Antibody Fv variants against a Listeria DUF2513 protein

The target is a DUF2513 domain-containing protein from Listeria, and the sequence used may represent one domain of it. The site consists of a long loop together with nearby residues, several of them in helices.

Target sequence: MKINYDCIRDVLLSVRDQEEYGDLHSDFFTESLGDKYSFHELANAVSLILYEGLAVGDYPTGNMDGNYDYIIRFLTVSGDQFINSVKDDSVWSKAKEEVKNNPIQTLFSFAQIAVSFFR

Starting Fv: VH: QVQLVQSGAEVKKPGSSVKVSCKASGYTSEEYEDSWVRQAPGQGLEYLGYIISFFNIINYNEKFKGRVTITADKSTSTAYMELSSLRSEDTAVYYCARFPDGWKDEPSSSVWGQGTMVTVSS VL: DVVMTQSPLSLPVTLGQPASISCRSSQSLLSSSGYQRLNWFQQRPGQSPRRLIYKASIRDSGVPDRFSGSGSGTDFTLKISRVEAEDVGVYYCMQGLQYPLTFGQGTKLEIK

Predicted structure:
Amino acid sequence: MKINYDCIRDVLLSVRDQEEYGDLHSDFFTESLGDKYSFHELANAVSLILYEGLAVGDYPTGNMDGNYDYIIRFLTVSGDQFINSVKDDSVWSKAKEEVKNNPIQTLFSFAQIAVSFFR
Amino acid sequence: QVQLVQSGAEVKKPGSSVKVSCKASGYTSEEYEDSWVRQAPGQGLEYLGYIISFFNIINYNEKFKGRVTITADKSTSTAYMELSSLRSEDTAVYYCARFPDGWKDEPSSSVWGQGTMVTVSS
Amino acid sequence: DVVMTQSPLSLPVTLGQPASISCRSSQSLLSSSGYQRLNWFQQRPGQSPRRLIYKASIRDSGVPDRFSGSGSGTDFTLKISRVEAEDVGVYYCMQGLQYPLTFGQGTKLEIK
Repeated sequence: MKINYDCIRDVLLSVRDQEEYGDLHSDFFTESLGDKYSFHELANAVSLILYEGLAVGDYPTGNMDGNYDYIIRFLTVSGDQFINSVKDDSVWSKAKEEVKNNPIQTLFSFAQIAVSFFR
Repeated sequence: QVQLVQSGAEVKKPGSSVKVSCKASGYTSEEYEDSWVRQAPGQGLEYLGYIISFFNIINYNEKFKGRVTITADKSTSTAYMELSSLRSEDTAVYYCARFPDGWKDEPSSSVWGQGTMVTVSS
Repeated sequence: DVVMTQSPLSLPVTLGQPASISCRSSQSLLSSSGYQRLNWFQQRPGQSPRRLIYKASIRDSGVPDRFSGSGSGTDFTLKISRVEAEDVGVYYCMQGLQYPLTFGQGTKLEIK
């Protein structure tokens, strides 16, 4: 199972653009990003974002109905810093290529790779 | 079409353990949860737990207090449920199930294994 | 744990007549995303369960339109508009909001 970094970045950008309007529920992401990503891809991105402490919210859970219910309430300082590290498309592309050749397990490690390309 | 095939019936003594397998065959999506439910003879359904191996998200029914272990092997498309310290009250048919994406209003369907009878007796 | 209470527990029905099964939860099943986390399952004699209805009212693929679900909050209903012989079995409601996930006691539908 590979991390979909584009999905993660798109989710984080959406949160930053919208968090002033209250909590963002799974329906928001499905509606705004569902053309690009499957429901499972979105739920997985949110789960990793929450696990890594990039945002505050409620994790997706299995409910025997196939519909994961999750929430992102707001970005943490780390989440905002992550977005700033990866918002440049050139840096983003380089970081993704590096991870493709040298797989990692965490978003924190991904952000460190992206920062290395600023220099 | 996805099918879930479970391991065969087992007869166990009290205090032992049982491990039931659930193998997916046919076309499979990589995005699913494997849920486990049991049914004692003549009784209703009881939730045991699930695994979403994708994120290693696992939940167990607290009633079983560490006696249940649910795992998955992605390379073989097989999920496992192990129940330890068996008691006669654990005699039941054990089912695995997969639930497809319930995304938006699009209809979906569940897939269930055939069930595995576990009998616990002296 | 969320308690799910079904009524009736036994439901003899004449072929072609409607049937109605009630399910009540000890607390609201409305999720933060606005879904009613209530499912209905059917178990025919000698078979594995299958899901009929999810999100209180959405039929699973392949479920005949004579089955319908309704309700919100704590009160839910499964209806069969015209009972057929193949509908014999036990029907369970299940809440999917809080862990552990819990089922109702079941309603045994029989043809008189």

Numbering is sequential along each chain rather than by an antibody scheme, and the target loop spans Tyr59 to Asp69. Every structure and every effect on binding described here is predicted by computation, not measured. Each variant is made from and compared with the baseline, the best design up to that point.

1. Swapping heavy-chain Phe54 to Ile, Phe55 to Leu and Ile57 to Arg gives a variant superior by the score to the start. In this CDR-H2 segment, position 54 keeps its contact with target Met1, while position 55 shifts from target Asn44, Ser47 and Leu48 to Ala43, Asn44, Pro60 and Tyr68. Arg57 lies against target Tyr59, whereas Ile only grazed the surface. Leu55 may help by spanning helix and loop, but no swap is isolated. All three enter the baseline.

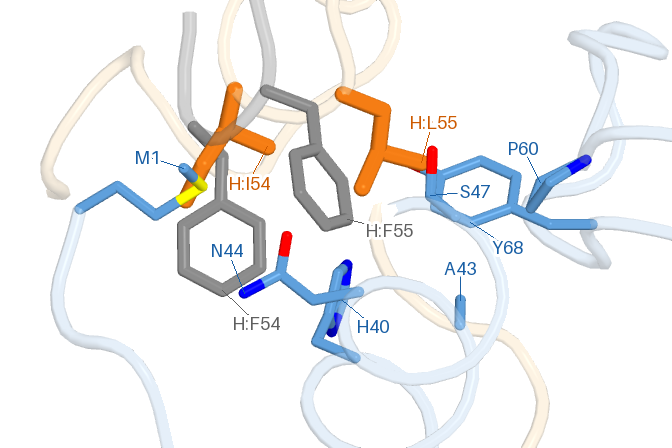
Heavy-chain Phe55 to Leu and Phe54 to Ile near target Met1, Asn44, Pro60 and Tyr68, with old side chains gray, new ones orange and target residues blue. These views use one predicted model apiece and draw its polar contacts as dashes; the description keeps to bonds found in a majority of the models.

2. Heavy-chain Ile54 to Gln and Trp103 to Asp, with light-chain Leu101 to His, leave the score about unchanged. Gln54 still meets target Met1, but Asp103 in CDR-H3 gives up the tryptophan's packing against target Phe39. His101 in CDR-L3 trades contact with target Met64 for a hydrogen bond to the Gly62 backbone, while light-chain Tyr99 loses its own bond there. Gains and losses may cancel, and the baseline stands.

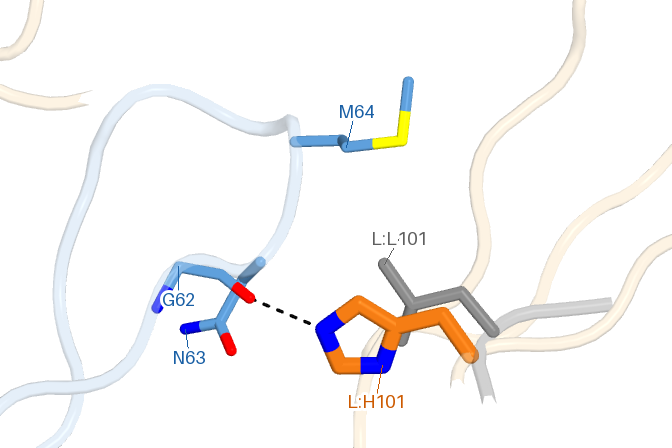
Light-chain Leu101 to His beside target Gly62, Asn63 and Met64.

3. With heavy-chain Tyr32 to Ile and Arg57 to Tyr, plus light-chain Met94 to Leu, the variant is inferior by the score. In the baseline, Tyr32 skims target Tyr68, Arg57 rests on target Tyr59, and Met94 in CDR-L3 contacts target Met64. The new complex cannot be modelled reliably, so contacts do not explain the decline. The swaps are dropped.

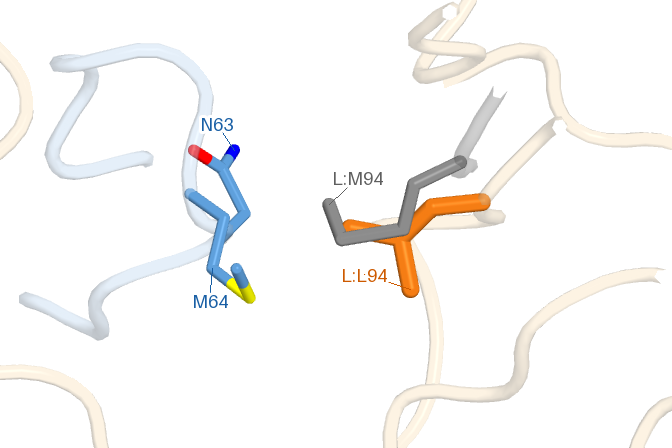
Light-chain Met94 to Leu beside target Asn63 and Met64.

4. Light-chain Leu101 to Val is level with the baseline by the score. The shorter side chain still reaches target Asn63 but no longer Met64. As with His at this position, that one Met64 contact appears dispensable. Leu is retained.

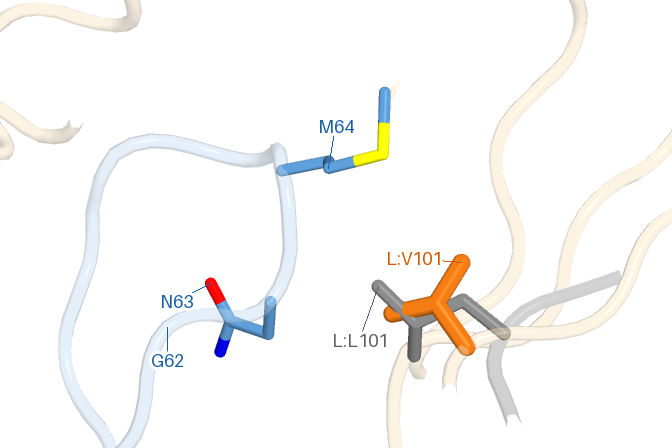
Light-chain Leu101 to Val with target Gly62, Asn63 and Met64.

5. Combining heavy-chain Glu33 to Ile and Ser35 to Met with light-chain Lys55 to His makes the design far inferior by the score. In the baseline, Glu33 in CDR-H1 hydrogen-bonds to the backbone of target Asn63 and Met64, Ser35 adjoins target Met64, and Lys55 in CDR-L2 touches target Asn67. An Ile side chain cannot form hydrogen bonds, which is a plausible cause, but with three swaps and no dependable structure the blame is uncertain. None is kept.

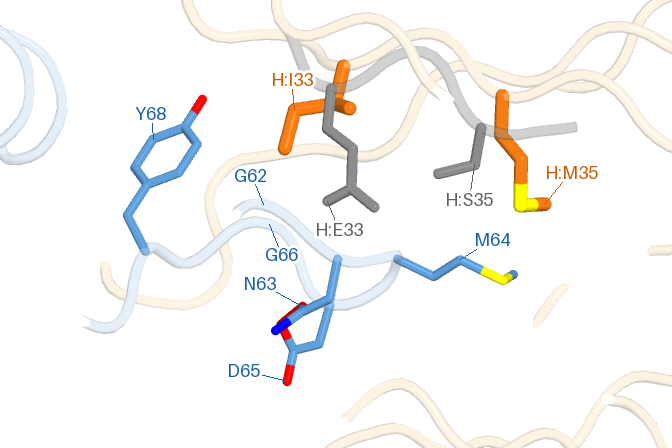
Heavy-chain Glu33 to Ile and Ser35 to Met near target Gly62 through Gly66 and Tyr68.

6. Light-chain Tyr99 to His is superior by the score. This CDR-L3 position keeps its hydrogen bond to the backbone of target Gly62 and gives up packing against Thr61. Elsewhere, heavy-chain Arg57 gains a hydrogen bond to the target Pro60 backbone, and light-chain Ser31 gains one to target Asp69. The smaller ring may let the target loop settle more comfortably while still offering a polar partner. His99 joins the baseline.

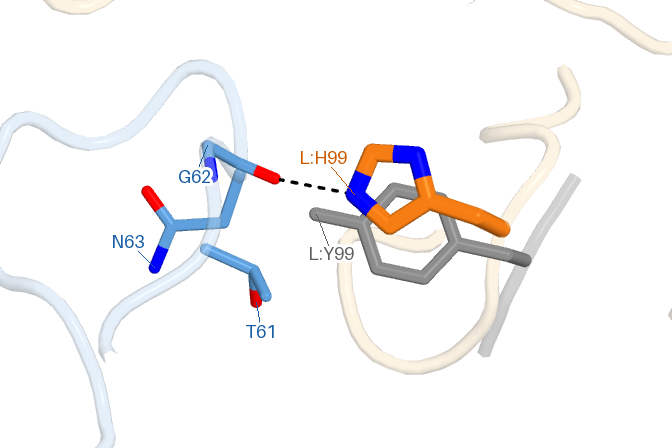
Light-chain Tyr99 to His beside target Thr61, Gly62 and Asn63.

7. The variant carrying heavy-chain Asp101 to Tyr with light-chain Ser33 to Glu and Lys55 to Thr is far inferior by the score. Ser33 in CDR-L1 hydrogen-bonds to target Ser26 and Asp69, whereas Glu loses both bonds and brings a negative charge close to target Asp58. Tyr101 keeps contact with target Phe39 but not His40, and Thr55 lacks the lysine's bond to target Asn67. Repulsion and lost polar contacts probably both contribute. The baseline is unchanged.

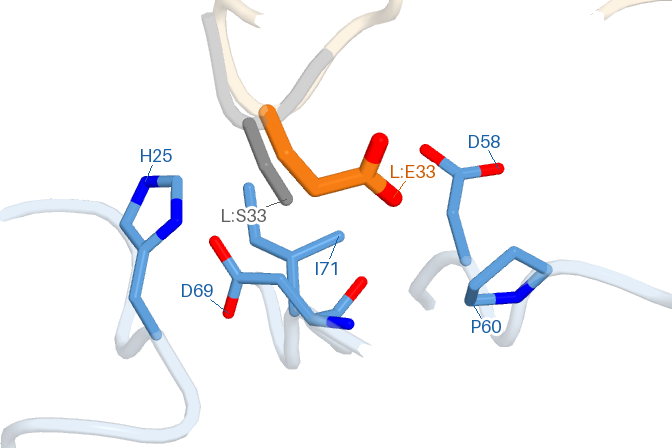
Light-chain Ser33 to Glu near target His25, Asp58 and Asp69, with the old binder overlaid on the new pose.

8. On its own, heavy-chain Glu33 to Ser is far inferior by the score. Glu lies against target Gly62 and Tyr68 and bonds to the backbone of Asn63 and Met64, while Ser only brushes Tyr68. Light-chain Asn39 also loses its bond to the target Met64 backbone. Together with variant 5, this suggests that holding the loop takes the reach and hydrogen-bond acceptors of Glu, which stays.

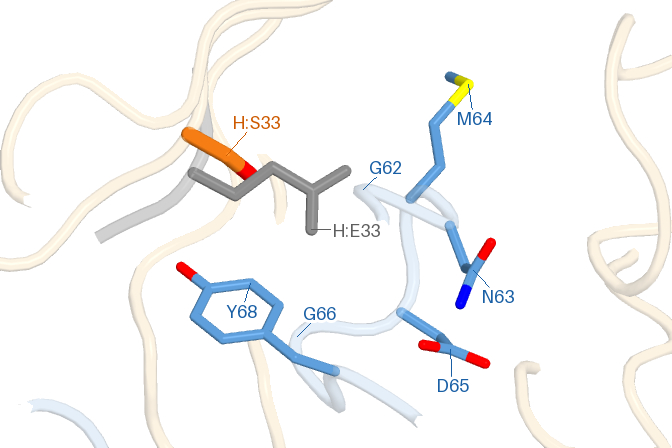
Heavy-chain Glu33 to Ser with target Gly62, Asn63, Met64 and Tyr68.

9. Swapping heavy-chain Ser35 to Leu makes little difference to the score. Both residues contact target Met64. With Leu present, that methionine gains contacts with heavy-chain Glu33 and Tyr50 but loses those with heavy-chain framework residues Val37, Tyr47 and Trp112. The added bulk seems to rearrange the pocket without improving it, and Ser remains.

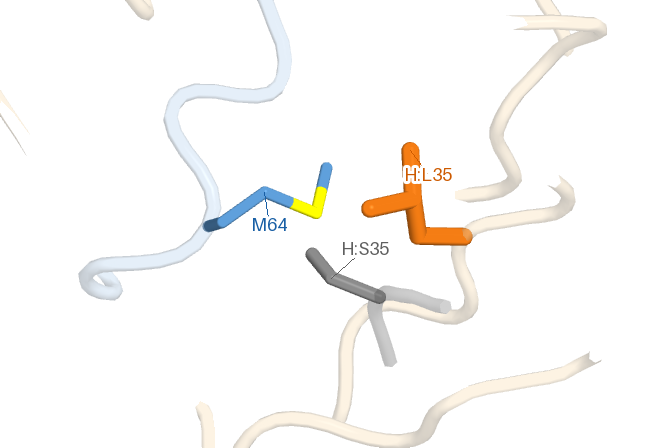
Heavy-chain Ser35 to Leu beside target Met64.

10. Light-chain Arg37 to Tyr yields a design far inferior by the score. This CDR-L1 arginine forms salt bridges with target Asp65 and Asp69 and a hydrogen bond to the Asn67 backbone. No trustworthy placement emerges for the variant, but a neutral ring cannot replace those charge pairs, which likely explains the loss. Arg is retained.

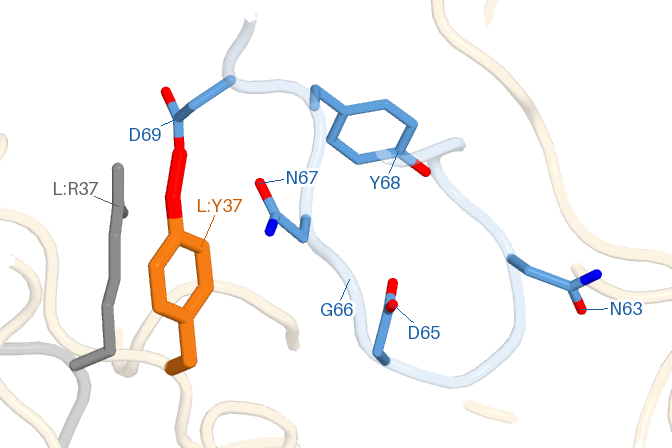
Light-chain Arg37 to Tyr near target Asp65, Asn67 and Asp69.

11. Heavy-chain Arg57 to Gln is roughly equivalent to the baseline by the score. Arg contacts target Tyr59 and bonds to the Pro60 backbone, whereas Gln scarcely reaches Pro60. Those contacts therefore seem to contribute little. The baseline keeps Arg.

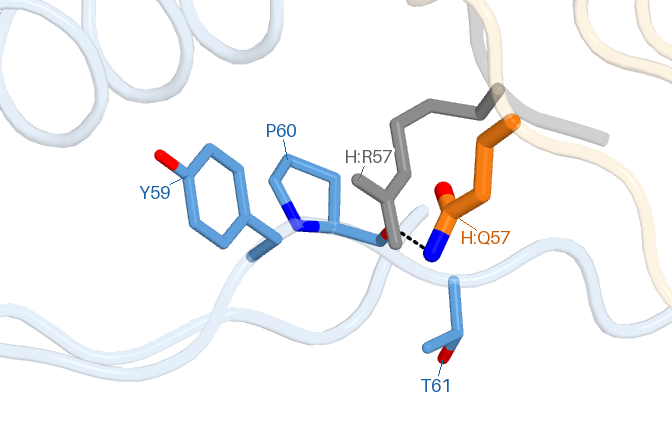
Heavy-chain Arg57 to Gln beside target Tyr59, Pro60 and Thr61.

12. Heavy-chain Phe99 to Tyr and Asp101 to Glu, together with light-chain Ser33 to Asp, are far inferior by the score. Tyr99 still meets target Met64, but Glu101 loses most of the aspartate's contact with target Phe39 and His40. Asp33 forfeits the serine's hydrogen bonds and sits against target Asp69 and Ile71. The Fv shifts, and heavy-chain Tyr50 loses its bond to the target Gly62 backbone. As in variant 7, an acid beside an acidic patch is suspect, though neither variant isolates it. The swaps are discarded.

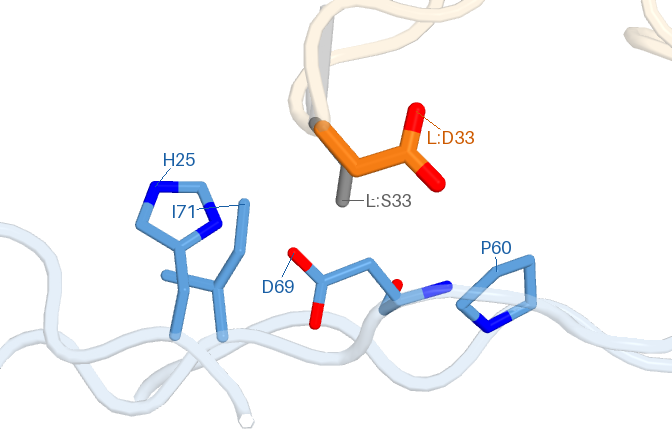
Light-chain Ser33 to Asp near target His25, Asp69 and Ile71, with the old binder overlaid on the new pose.

13. With heavy-chain Glu30 to Asp and Ile54 to Phe, plus light-chain Ser33 to Thr, the variant is superior by the score. Phe54, the starting residue restored, adds target Tyr68 to the Met1 and His40 contacts made by Ile. Thr33 leans on target His25 instead of bonding to Ser26 and Asp69, and position 30 goes from a marginal touch on target Met1 to no stable contact. Broader aromatic packing may account for the gain, but the swaps are not separated. All three enter the baseline.

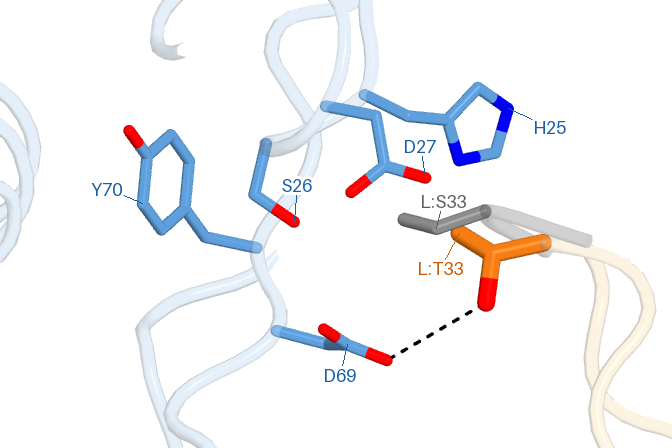
Light-chain Ser33 to Thr with target His25, Ser26, Asp27 and Asp69.

14. Heavy-chain Phe54 to Tyr and Leu55 to Ile, with light-chain Ser32 to Phe, give a variant inferior by the score. Tyr54 loses target Tyr68, and Ile55 exchanges target Ala43 for Ser47. Phe32 lies against target His25 and Ile71, bonding to His25 through its backbone in place of the serine's side-chain bond. A poorer CDR-H2 fit may outweigh that added packing, though the contacts do not settle the cause. None of the swaps is kept.

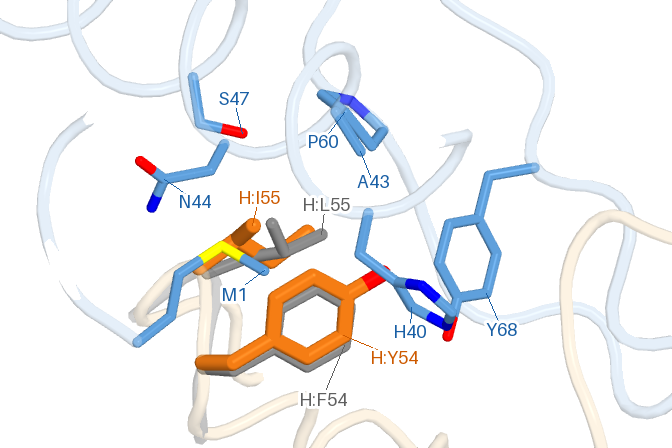
Heavy-chain Leu55 to Ile and Phe54 to Tyr near target His40, Ala43, Ser47 and Tyr68.

The best design overall is variant 13, which is far superior to the start by the score and has a predicted interface of moderate confidence. It differs from the start by heavy-chain Asp30, Leu55 and Arg57 and light-chain Thr33 and His99.

Final Fv: VH: QVQLVQSGAEVKKPGSSVKVSCKASGYTSDEYEDSWVRQAPGQGLEYLGYIISFLNRINYNEKFKGRVTITADKSTSTAYMELSSLRSEDTAVYYCARFPDGWKDEPSSSVWGQGTMVTVSS VL: DVVMTQSPLSLPVTLGQPASISCRSSQSLLSSTGYQRLNWFQQRPGQSPRRLIYKASIRDSGVPDRFSGSGSGTDFTLKISRVEAEDVGVYYCMQGLQHPLTFGQGTKLEIK

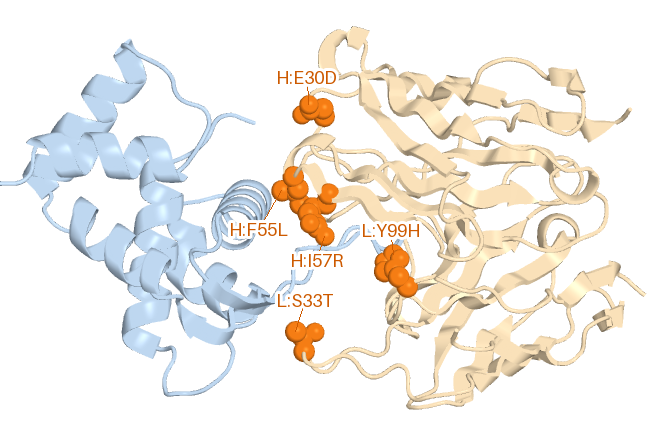
The final complex, with the target pale blue, the binder pale orange and side chains that differ from the start as orange spheres.

The predictions favor a binder that encloses target Met64 in a largely hydrophobic pocket between the two chains and secures the surrounding loop with polar groups. The pocket includes heavy-chain Val37, Tyr47, Phe99 and Trp112 and light-chain Phe41, Met94 and Phe103. The clearest requirements for predicted binding, each supported by a single swap, are a long hydrogen-bond acceptor at heavy-chain Glu33 for the loop backbone and a positive charge at light-chain Arg37 for target Asp65 and Asp69. At light-chain position 99, His is preferred to Tyr.

On the weaker evidence of combined swaps, the predictions favor hydrophobic Phe and Leu at heavy-chain positions 54 and 55 and a small neutral residue at light-chain position 33. Heavy-chain positions 35 and 57 and light-chain position 101 tolerate the single swaps tried. The changes to avoid are shortening heavy-chain Glu33 or making it nonpolar, removing the charge of light-chain Arg37 and, probably, placing an acid at light-chain position 33, near target Asp58 and Asp69.